# Pairing a minibinder with a strand of TATA-box-binding protein

An exposed β-strand poses a two-part chemical problem. Its backbone offers hydrogen bonds only to a well-aligned partner, while its side chains mix hydrophobic, polar and charged groups that need different neighbours. Here the strand belongs to an archaeal TATA-box-binding protein.

Target sequence: MAKSQSHDSALGKHIVLHPTYRVVNMVASADLSLELDLYGLARLSYDVDYEPEQFPGAILKIHEPKSALLLFKNGKIICTGARTEADVKRSIDQAIDLIKKYKKQQGKAK

Starting binder sequence: SYEERAARSLERWGRRQLKAEFPDVNFEVGVEADPGFSFLIRVEAPSKSAMSGADQRRLFALIVAVQFEILARFERALQ

This is the structural model for those sequences.
């Protein structure tokens, strides 16, 4: 968690700033309305972990902003670990970019 | 509406679960349908005092567990 600006003033003594830091965690559900090839995505990116015997969805790690996406074959996505709605949107956009990259590579292989 | 009543009920439920384990922490729990998502769950907890690393990990795990339970219940309520 990034520390907000709080420090003693130049006045020096017994002025103590007690900032309240908020721990924020968000979970969002979205639906891409398309079927996902989770094995294909896992082969494309080391950030995708897919072990369907242990969990039916793939886990996509997002490094910036730090978050995780659960990706399901039916196109549903669950984003967790983001701290703002903007970071949720940025995380989901990265998943969309990866999916587009995969589909583009499939088109070239045909 | 039914969706709004379910969301408010789940917010209260979530706050109760969190408060039961961390009574000295004031939690904000928000549950809403969002035009860009099926729904969004936000949990905020101010950090007020030194908390052991173990307690910090336990708090985070509890927040995540509560959020996923709210997620599951709210999605059922919307179907």

The 79-residue binder lays its second strand along the target from Tyr21 to Ser29, with its second helix alongside. All structures and effects on binding described here come from computation, not experiment. Each design is compared with the reference, meaning the best design so far, and its edits carry forward only if it becomes the new reference.

## The pairing strand and the helix beside it

Binder Glu44 forms a salt bridge with target Arg22 and touches target Val24, while binder Glu75 hydrogen-bonds to target Ser29. Is Glu44Asp + Glu75Asp predicted to be a stronger binder than the reference, or a weaker one?

A weaker one, with no reliable bound structure. Aspartate keeps the charge but shortens the reach, so at least one acid may fall short of its partner.

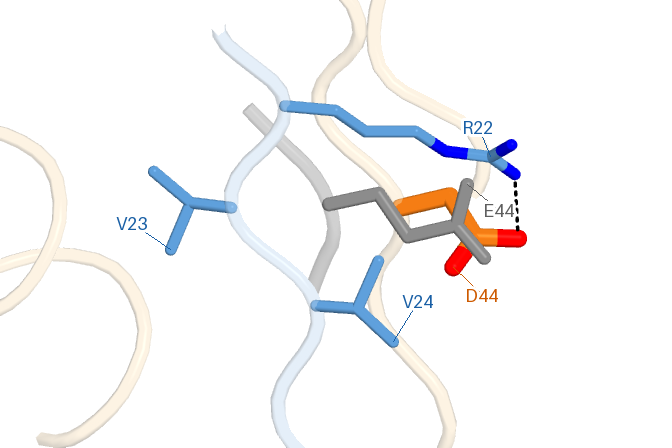
Glu44Asp, with the old side chain in gray, the new one in orange, and target Arg22, Val23 and Val24 in blue. The close-ups each come from a single predicted structure, whose polar contacts are dashed; a bond that most other predictions lack is treated as absent in the text.

Binder Ser38 and Phe39 both rest against target Ser29 and form backbone hydrogen bonds with it. Is Ser38Met + Phe39Ile expected to bind better or worse than the reference?

Far better, and it becomes the reference. Both backbone bonds persist, and Met38 reaches target Asp31. In the binder helix, Leu71 now meets target Ser29 and Glu75 forms a salt bridge with target Lys76. Together the edits may let the helix settle closer.

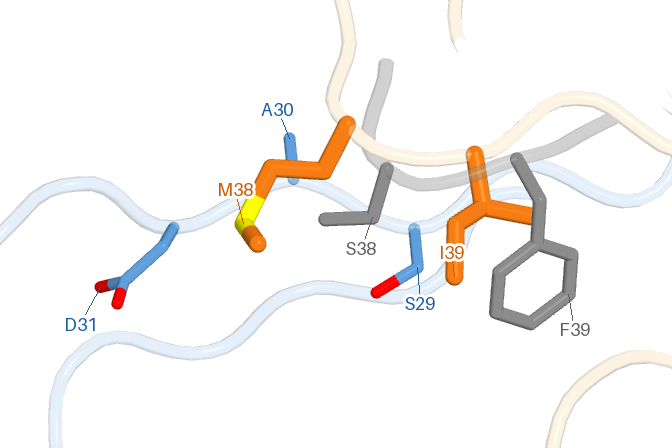
Ser38Met + Phe39Ile beside target Ser29, Ala30 and Asp31.

On the binder helix, Phe60 lies against target Asn25, and Phe68 covers target Val27, Leu70, Ile78 and Thr80. Is Phe60Met + Phe68Met predicted to bind more tightly than the reference?

No; predicted binding is far weaker, and the binder's placement is uncertain. A flexible methionine may cover the largely hydrophobic patch under position 68 less well than a ring, although this design cannot separate the edits.

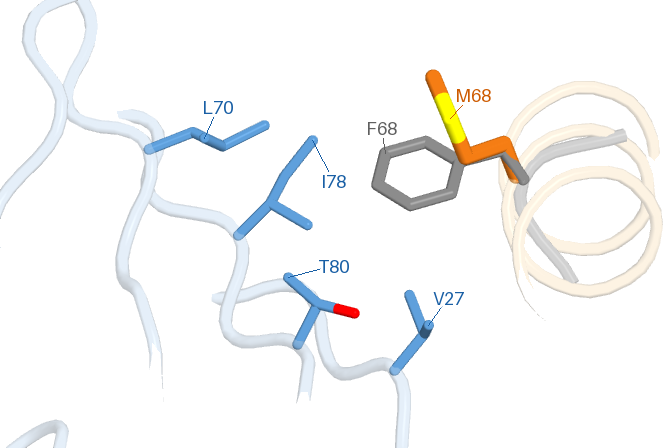
Phe68Met overlaid on the reference pose, with target Val27, Leu70, Ile78 and Thr80.

Binder Met38 pairs with the backbone of target Ser29 and touches target Asp31; binder Ala45 pairs with target Val23. Should Met38Ala + Ala45Leu be considered a predicted downgrade?

Yes, a large one, and no dependable complex emerges. Trimming the methionine may sacrifice packing, while leucine may crowd the paired strands.

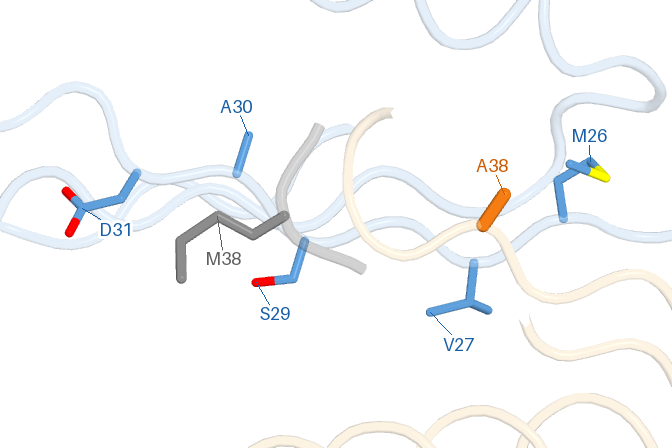
Met38Ala overlaid on the reference pose, near target Ser29, Ala30 and Asp31.

Binder Val43 bonds to the backbone of target Asn25, and binder Ser47 to that of target Tyr21, which it also leans against. Does Val43Tyr + Ser47Met raise, lower or preserve computed binding?

It lowers it sharply, leaving the bound arrangement unresolved. Both side chains grow, and either could obstruct the close approach that backbone pairing requires.

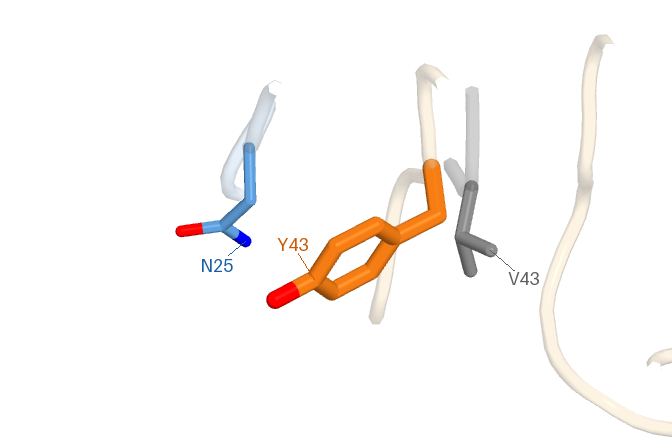
Val43Tyr beside target Asn25.

## The strand's ends and flanking surfaces

Binder Phe37 sits against Val88, Lys89 and Ile92 of a target helix, while binder Ser49 grazes target Tyr21. Which better describes Phe37Gly + Ser49Gly in the predictions: stronger than the reference, or weaker?

Far stronger, and it becomes the reference. Gly37 only brushes target Ser29, and Gly49 has no lasting contact. The pairing shifts: binder Val43 gains a backbone bond to target Val24, and binder Ala45 loses its bond to target Val23. Binder Glu28 and Arg42 gain packing, though Glu44 loses its salt bridge. Glycine's flexibility may let the strand reseat, but the contacts alone do not explain so large a gain.

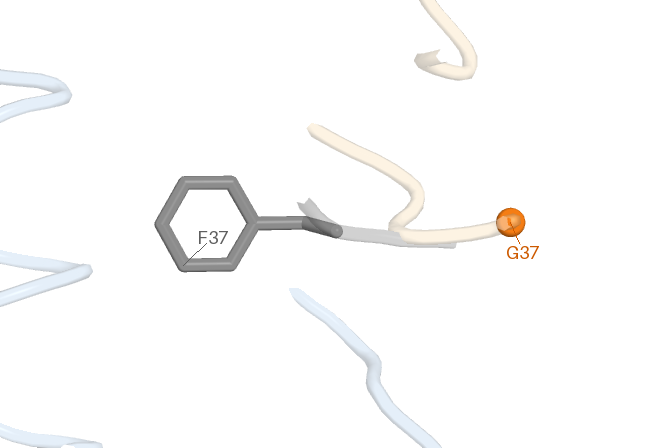
Phe37Gly, with the old binder overlaid on the new pose and no target residue near enough to draw.

Binder Glu28 touches target Tyr21, and binder Glu75 engages target Ser29 and Lys76. Should someone ordering Glu28Trp + Glu75Tyr expect better or worse binding than the reference?

Far worse, by prediction. Trp28 finds no steady partner. Tyr75 keeps the hydrogen bond to target Ser29 and lies against target Lys76, but cannot form a salt bridge. That lost charge pairing plausibly contributes.

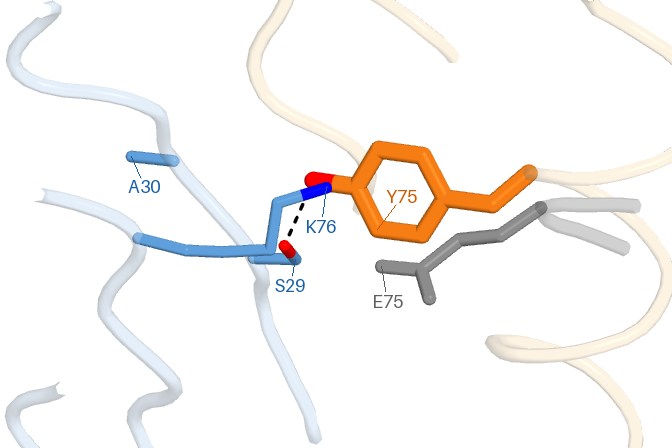
Glu75Tyr with target Ser29, Ala30 and Lys76.

Binder Leu40 contacts target Met26, Ala28 and Glu85, while binder Glu44 lies along target Tyr21, Arg22 and Val23. Does Leu40Phe + Glu44Leu bind more tightly in the model?

No; modelled binding is weaker. Phe40 adds target Val88, but Leu44 touches only target Arg22, and binder Ser47 loses a backbone bond to target Thr20. Removing an acid beside arginine may cost more than the ring adds.

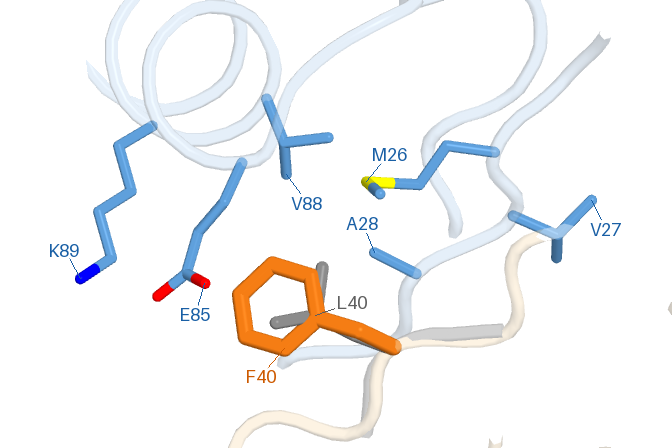
Leu40Phe among target Met26, Ala28, Glu85 and Val88.

Binder Ile39 pairs with the backbone of target Ser29, while Lys48 in the binder loop has no regular partner. Is Ile39Phe + Lys48His a predicted downgrade from the reference?

Yes, a downgrade. Phe39 keeps the backbone bond and presses on target Ser29, while His48 stays unengaged. Binder Glu44 regains its salt bridge, but binder Val43 loses its bond to target Val24. The ring may push the strand into a less favorable position.

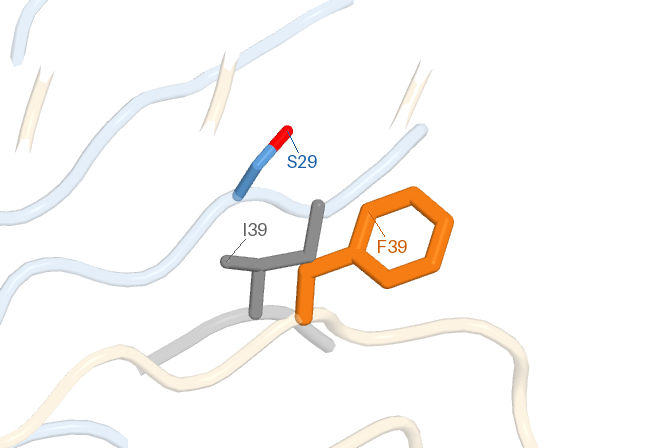
Ile39Phe beside target Ser29.

Binder Ile63 touches target Val24, and binder Phe68 covers target Val27, Leu70 and Ile78. Does Ile63Lys + Phe68Ile raise, lower or preserve predicted binding?

It lowers it greatly, and the binder cannot be placed with confidence. Lysine brings charge to a hydrophobic contact, and isoleucine offers less surface than phenylalanine; either could loosen the helix.

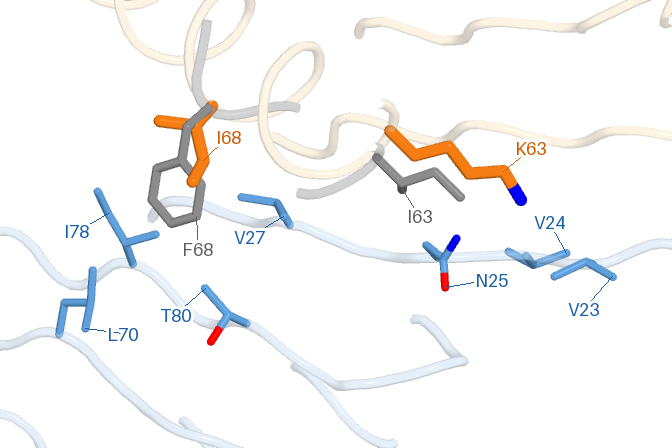
Ile63Lys + Phe68Ile with target Val24, Val27, Leu70 and Ile78.

## Where the strand meets the loop

Binder Ala45 now bonds to the backbone of target Arg22, while binder Ala50 makes no consistent contact. Is Ala45Glu + Ala50Leu computed to be a stronger binder or a weaker one?

A much weaker one, with no trustworthy bound structure. Although an acid near arginine looks attractive, position 45 may lack room for it, as the earlier leucine design also suggests.

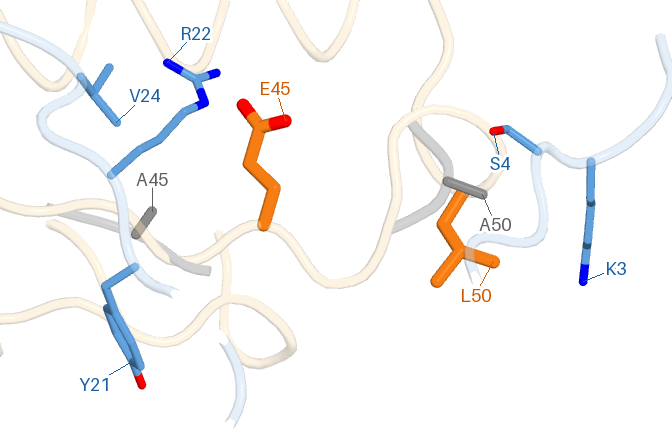
Ala45Glu + Ala50Leu overlaid on the reference pose, near target Tyr21, Arg22 and Val24.

Binder Met38 now rests on target Lys89, and binder Ala45 pairs with target Arg22. Would Met38Tyr + Ala45Asp be expected to bind better or worse than the reference?

Much worse, and its position on the target is unclear. Every replacement of Ala45 accompanies a steep predicted loss, which suggests a need for a small residue, though each comes with a second edit.

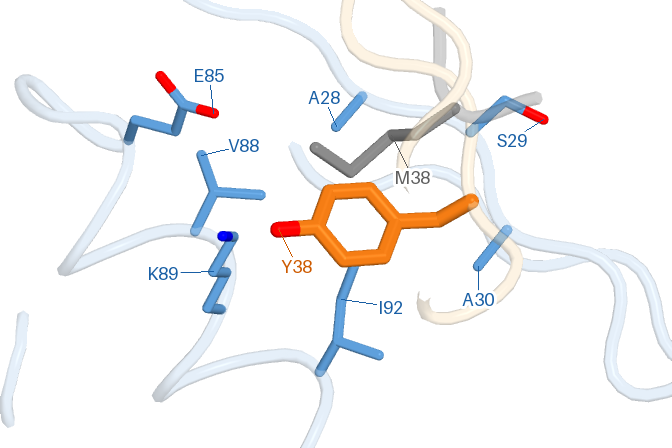
Met38Tyr near target Ala30, Val88, Lys89 and Ile92.

Binder Pro46 leans on target Tyr21, and binder Lys48 has no stable contact. Is Pro46Arg + Lys48Asp predicted to bind more tightly than the reference?

Yes, and it becomes the reference. Arg46 lies against target Arg22, while Asp48 skims target His18, Pro19 and Thr20. Binder Met38 gains target Ala30, and binder Arg42 moves from target Val23 to Val24. Removing proline may allow a more regular strand despite the nearby positive charges, but neither edit is tested alone.

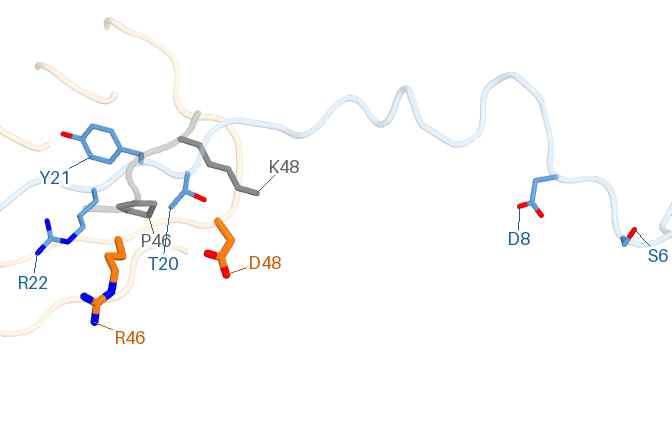
Pro46Arg + Lys48Asp with target Thr20, Tyr21 and Arg22.

## Across the target's sheet and its margins

Binder Arg42 lies over target Val24 and Met26, close to the like charge of target Arg22; binder Val64 just reaches target Asn25. Should Arg42Val + Val64Asn count as a predicted downgrade?

Yes. Val42 retains only target Met26. Asn64 hydrogen-bonds to target Asn25 and Thr80, but binder Phe60 loses its packing against that asparagine. The lost packing and the cost of stripping water from an amide may outweigh the new bonds and the relief from repulsion.

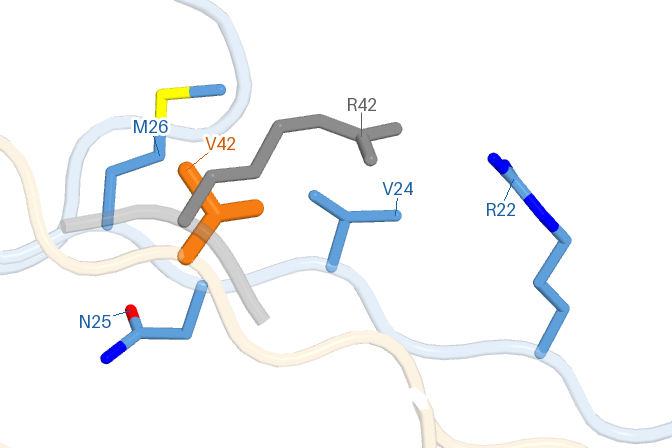
Arg42Val with target Arg22, Val24, Asn25 and Met26.

Binder Glu44 has a salt bridge to target Arg22 and touches target Val24, while binder Phe60 covers target Val23 and Asn25. Does Glu44Asp + Phe60Met raise, lower or preserve modelled binding?

It roughly preserves it, and the reference stays. Both new residues keep these contacts. This points to Glu75Asp and Phe68Met as the likelier causes of the earlier losses, although the reference has since changed.

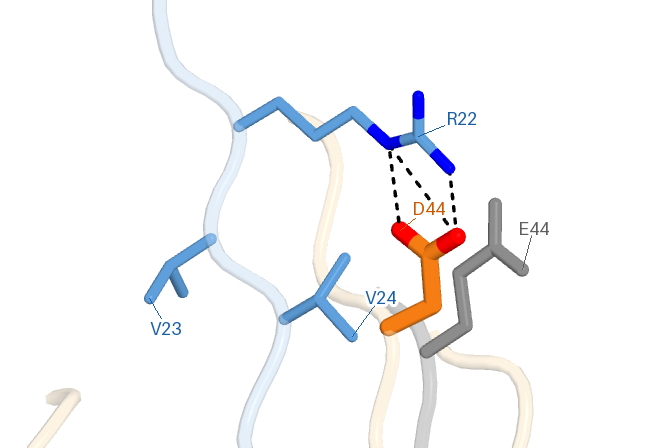
Glu44Asp beside target Arg22, Val23 and Val24.

Binder Ile41 pairs with the backbone of target Val27, and binder Asp48 lightly brushes target His18 through Thr20. Which fits the prediction for Ile41His + Asp48Thr: a stronger binder or a weaker one?

A far weaker one, without a well-defined complex. Isoleucine favors strand geometry, so a polar ring in its place may unsettle the middle of the pairing.

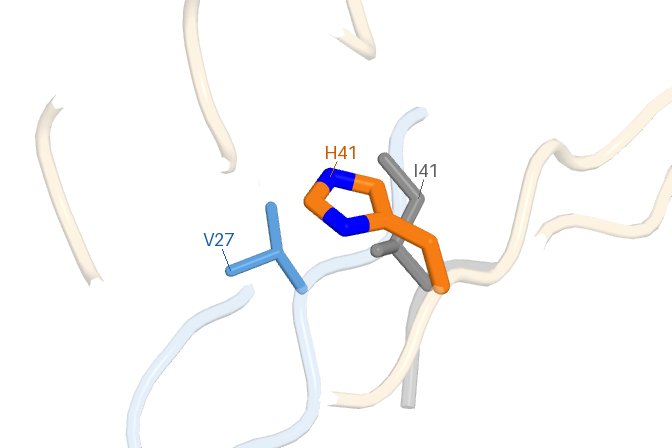
Ile41His beside target Val27.

Binder Ser47 pairs with target Tyr21, and binder Phe68 spans target Val27, Leu70, Ile78 and Thr80. If Ser47Gln + Phe68Asp were ordered, should better or worse binding be expected?

Far worse; computed binding drops steeply. Gln47 keeps the backbone bond and binder Gly49 gains one to target Pro19, but Asp68 no longer holds the target. Uncovering the hydrophobic patch is the likely cost.

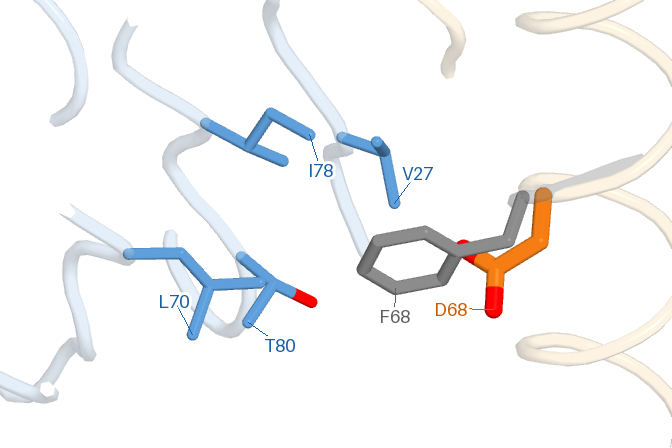
Phe68Asp with target Val27, Leu70, Ile78 and Thr80.

Binder Asp34 sits near the like charge of target Glu85, and binder Asp48 grazes the target loop from His18 to Thr20. Is Asp34Asn + Asp48Glu modelled to bind more tightly?

No, predicted binding is essentially unchanged, and the reference stays. Asn34 hydrogen-bonds to target Glu85, while Glu48 remains at the fringe. Water may screen the original repulsion enough that removing it gains little.

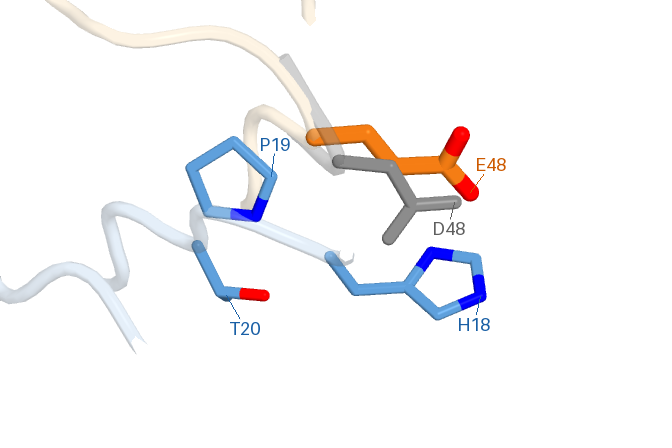
Asp48Glu near target His18, Pro19 and Thr20.

Binder Leu40 rests on target Met26 and Glu85, and binder Ile41 pairs with target Val27. Is Leu40Asp + Ile41Phe a downgrade in predicted binding?

Yes, a severe one, with no reliable placement. Aspartate would put an acid beside target Glu85 in place of hydrophobic packing, and the larger ring may disturb the pairing.

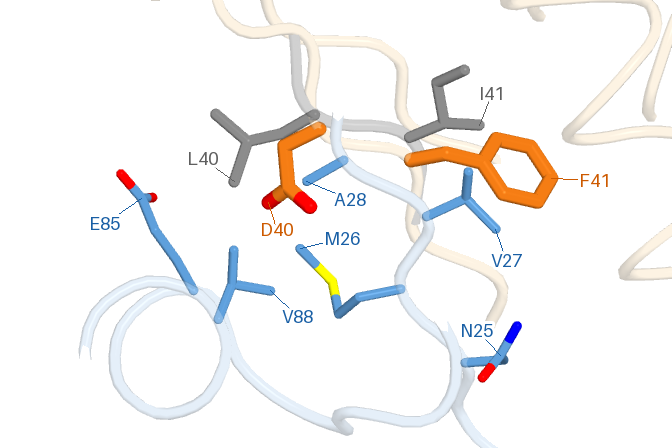
Leu40Asp + Ile41Phe overlaid on the reference pose, with target Met26, Val27 and Glu85.

## The whole interface

The best design carries Phe37Gly + Ser38Met + Phe39Ile + Pro46Arg + Lys48Asp + Ser49Gly. Its interface is confidently modelled, and it is predicted to bind far better than the start.

Final binder sequence: SYEERAARSLERWGRRQLKAEFPDVNFEVGVEADPGGMILIRVEARSDGAMSGADQRRLFALIVAVQFEILARFERALQ

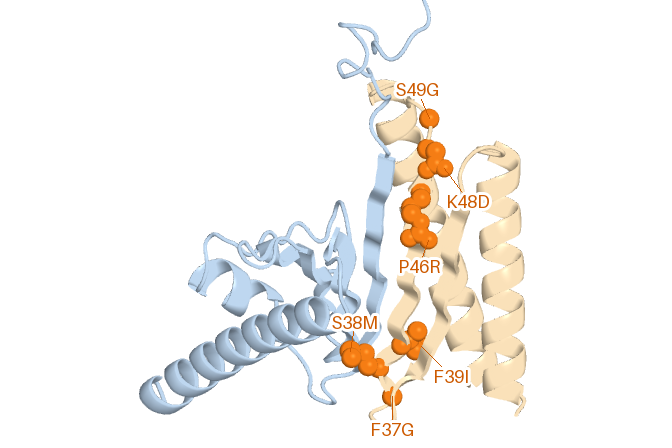
The final complex, with the target in pale blue, the binder in pale orange and side chains that differ from the start as orange spheres.

The predictions favor a binder strand whose positions 39, 41, 43, 45 and 47 pair with the backbones of target Ser29, Val27, Asn25, Val23 and Tyr21. They favor β-branched side chains at the first three and small ones at the last two. Between and beside these, binder Met38 and Leu40 supply hydrophobic packing, Arg42 and Arg46 lay long side chains on the target, and either acid at 44 meets target Arg22. Glycines appear to suit the strand's ends.

On the binder helix, they favor phenylalanine at 68 over target Val27, Leu70 and Ile78, and glutamate at 75 reaching target Ser29 and Lys76. Binder position 60 accepts phenylalanine or methionine. Binder Gln67 and Leu71 also contact the sheet, but are never varied.

Because the edits come in pairs, these preferences remain inferences. The predictions argue against added bulk at binder positions 39, 41, 43 and 45, charge at 40, 63 or 68, and giving up established packing for extra hydrogen bonds.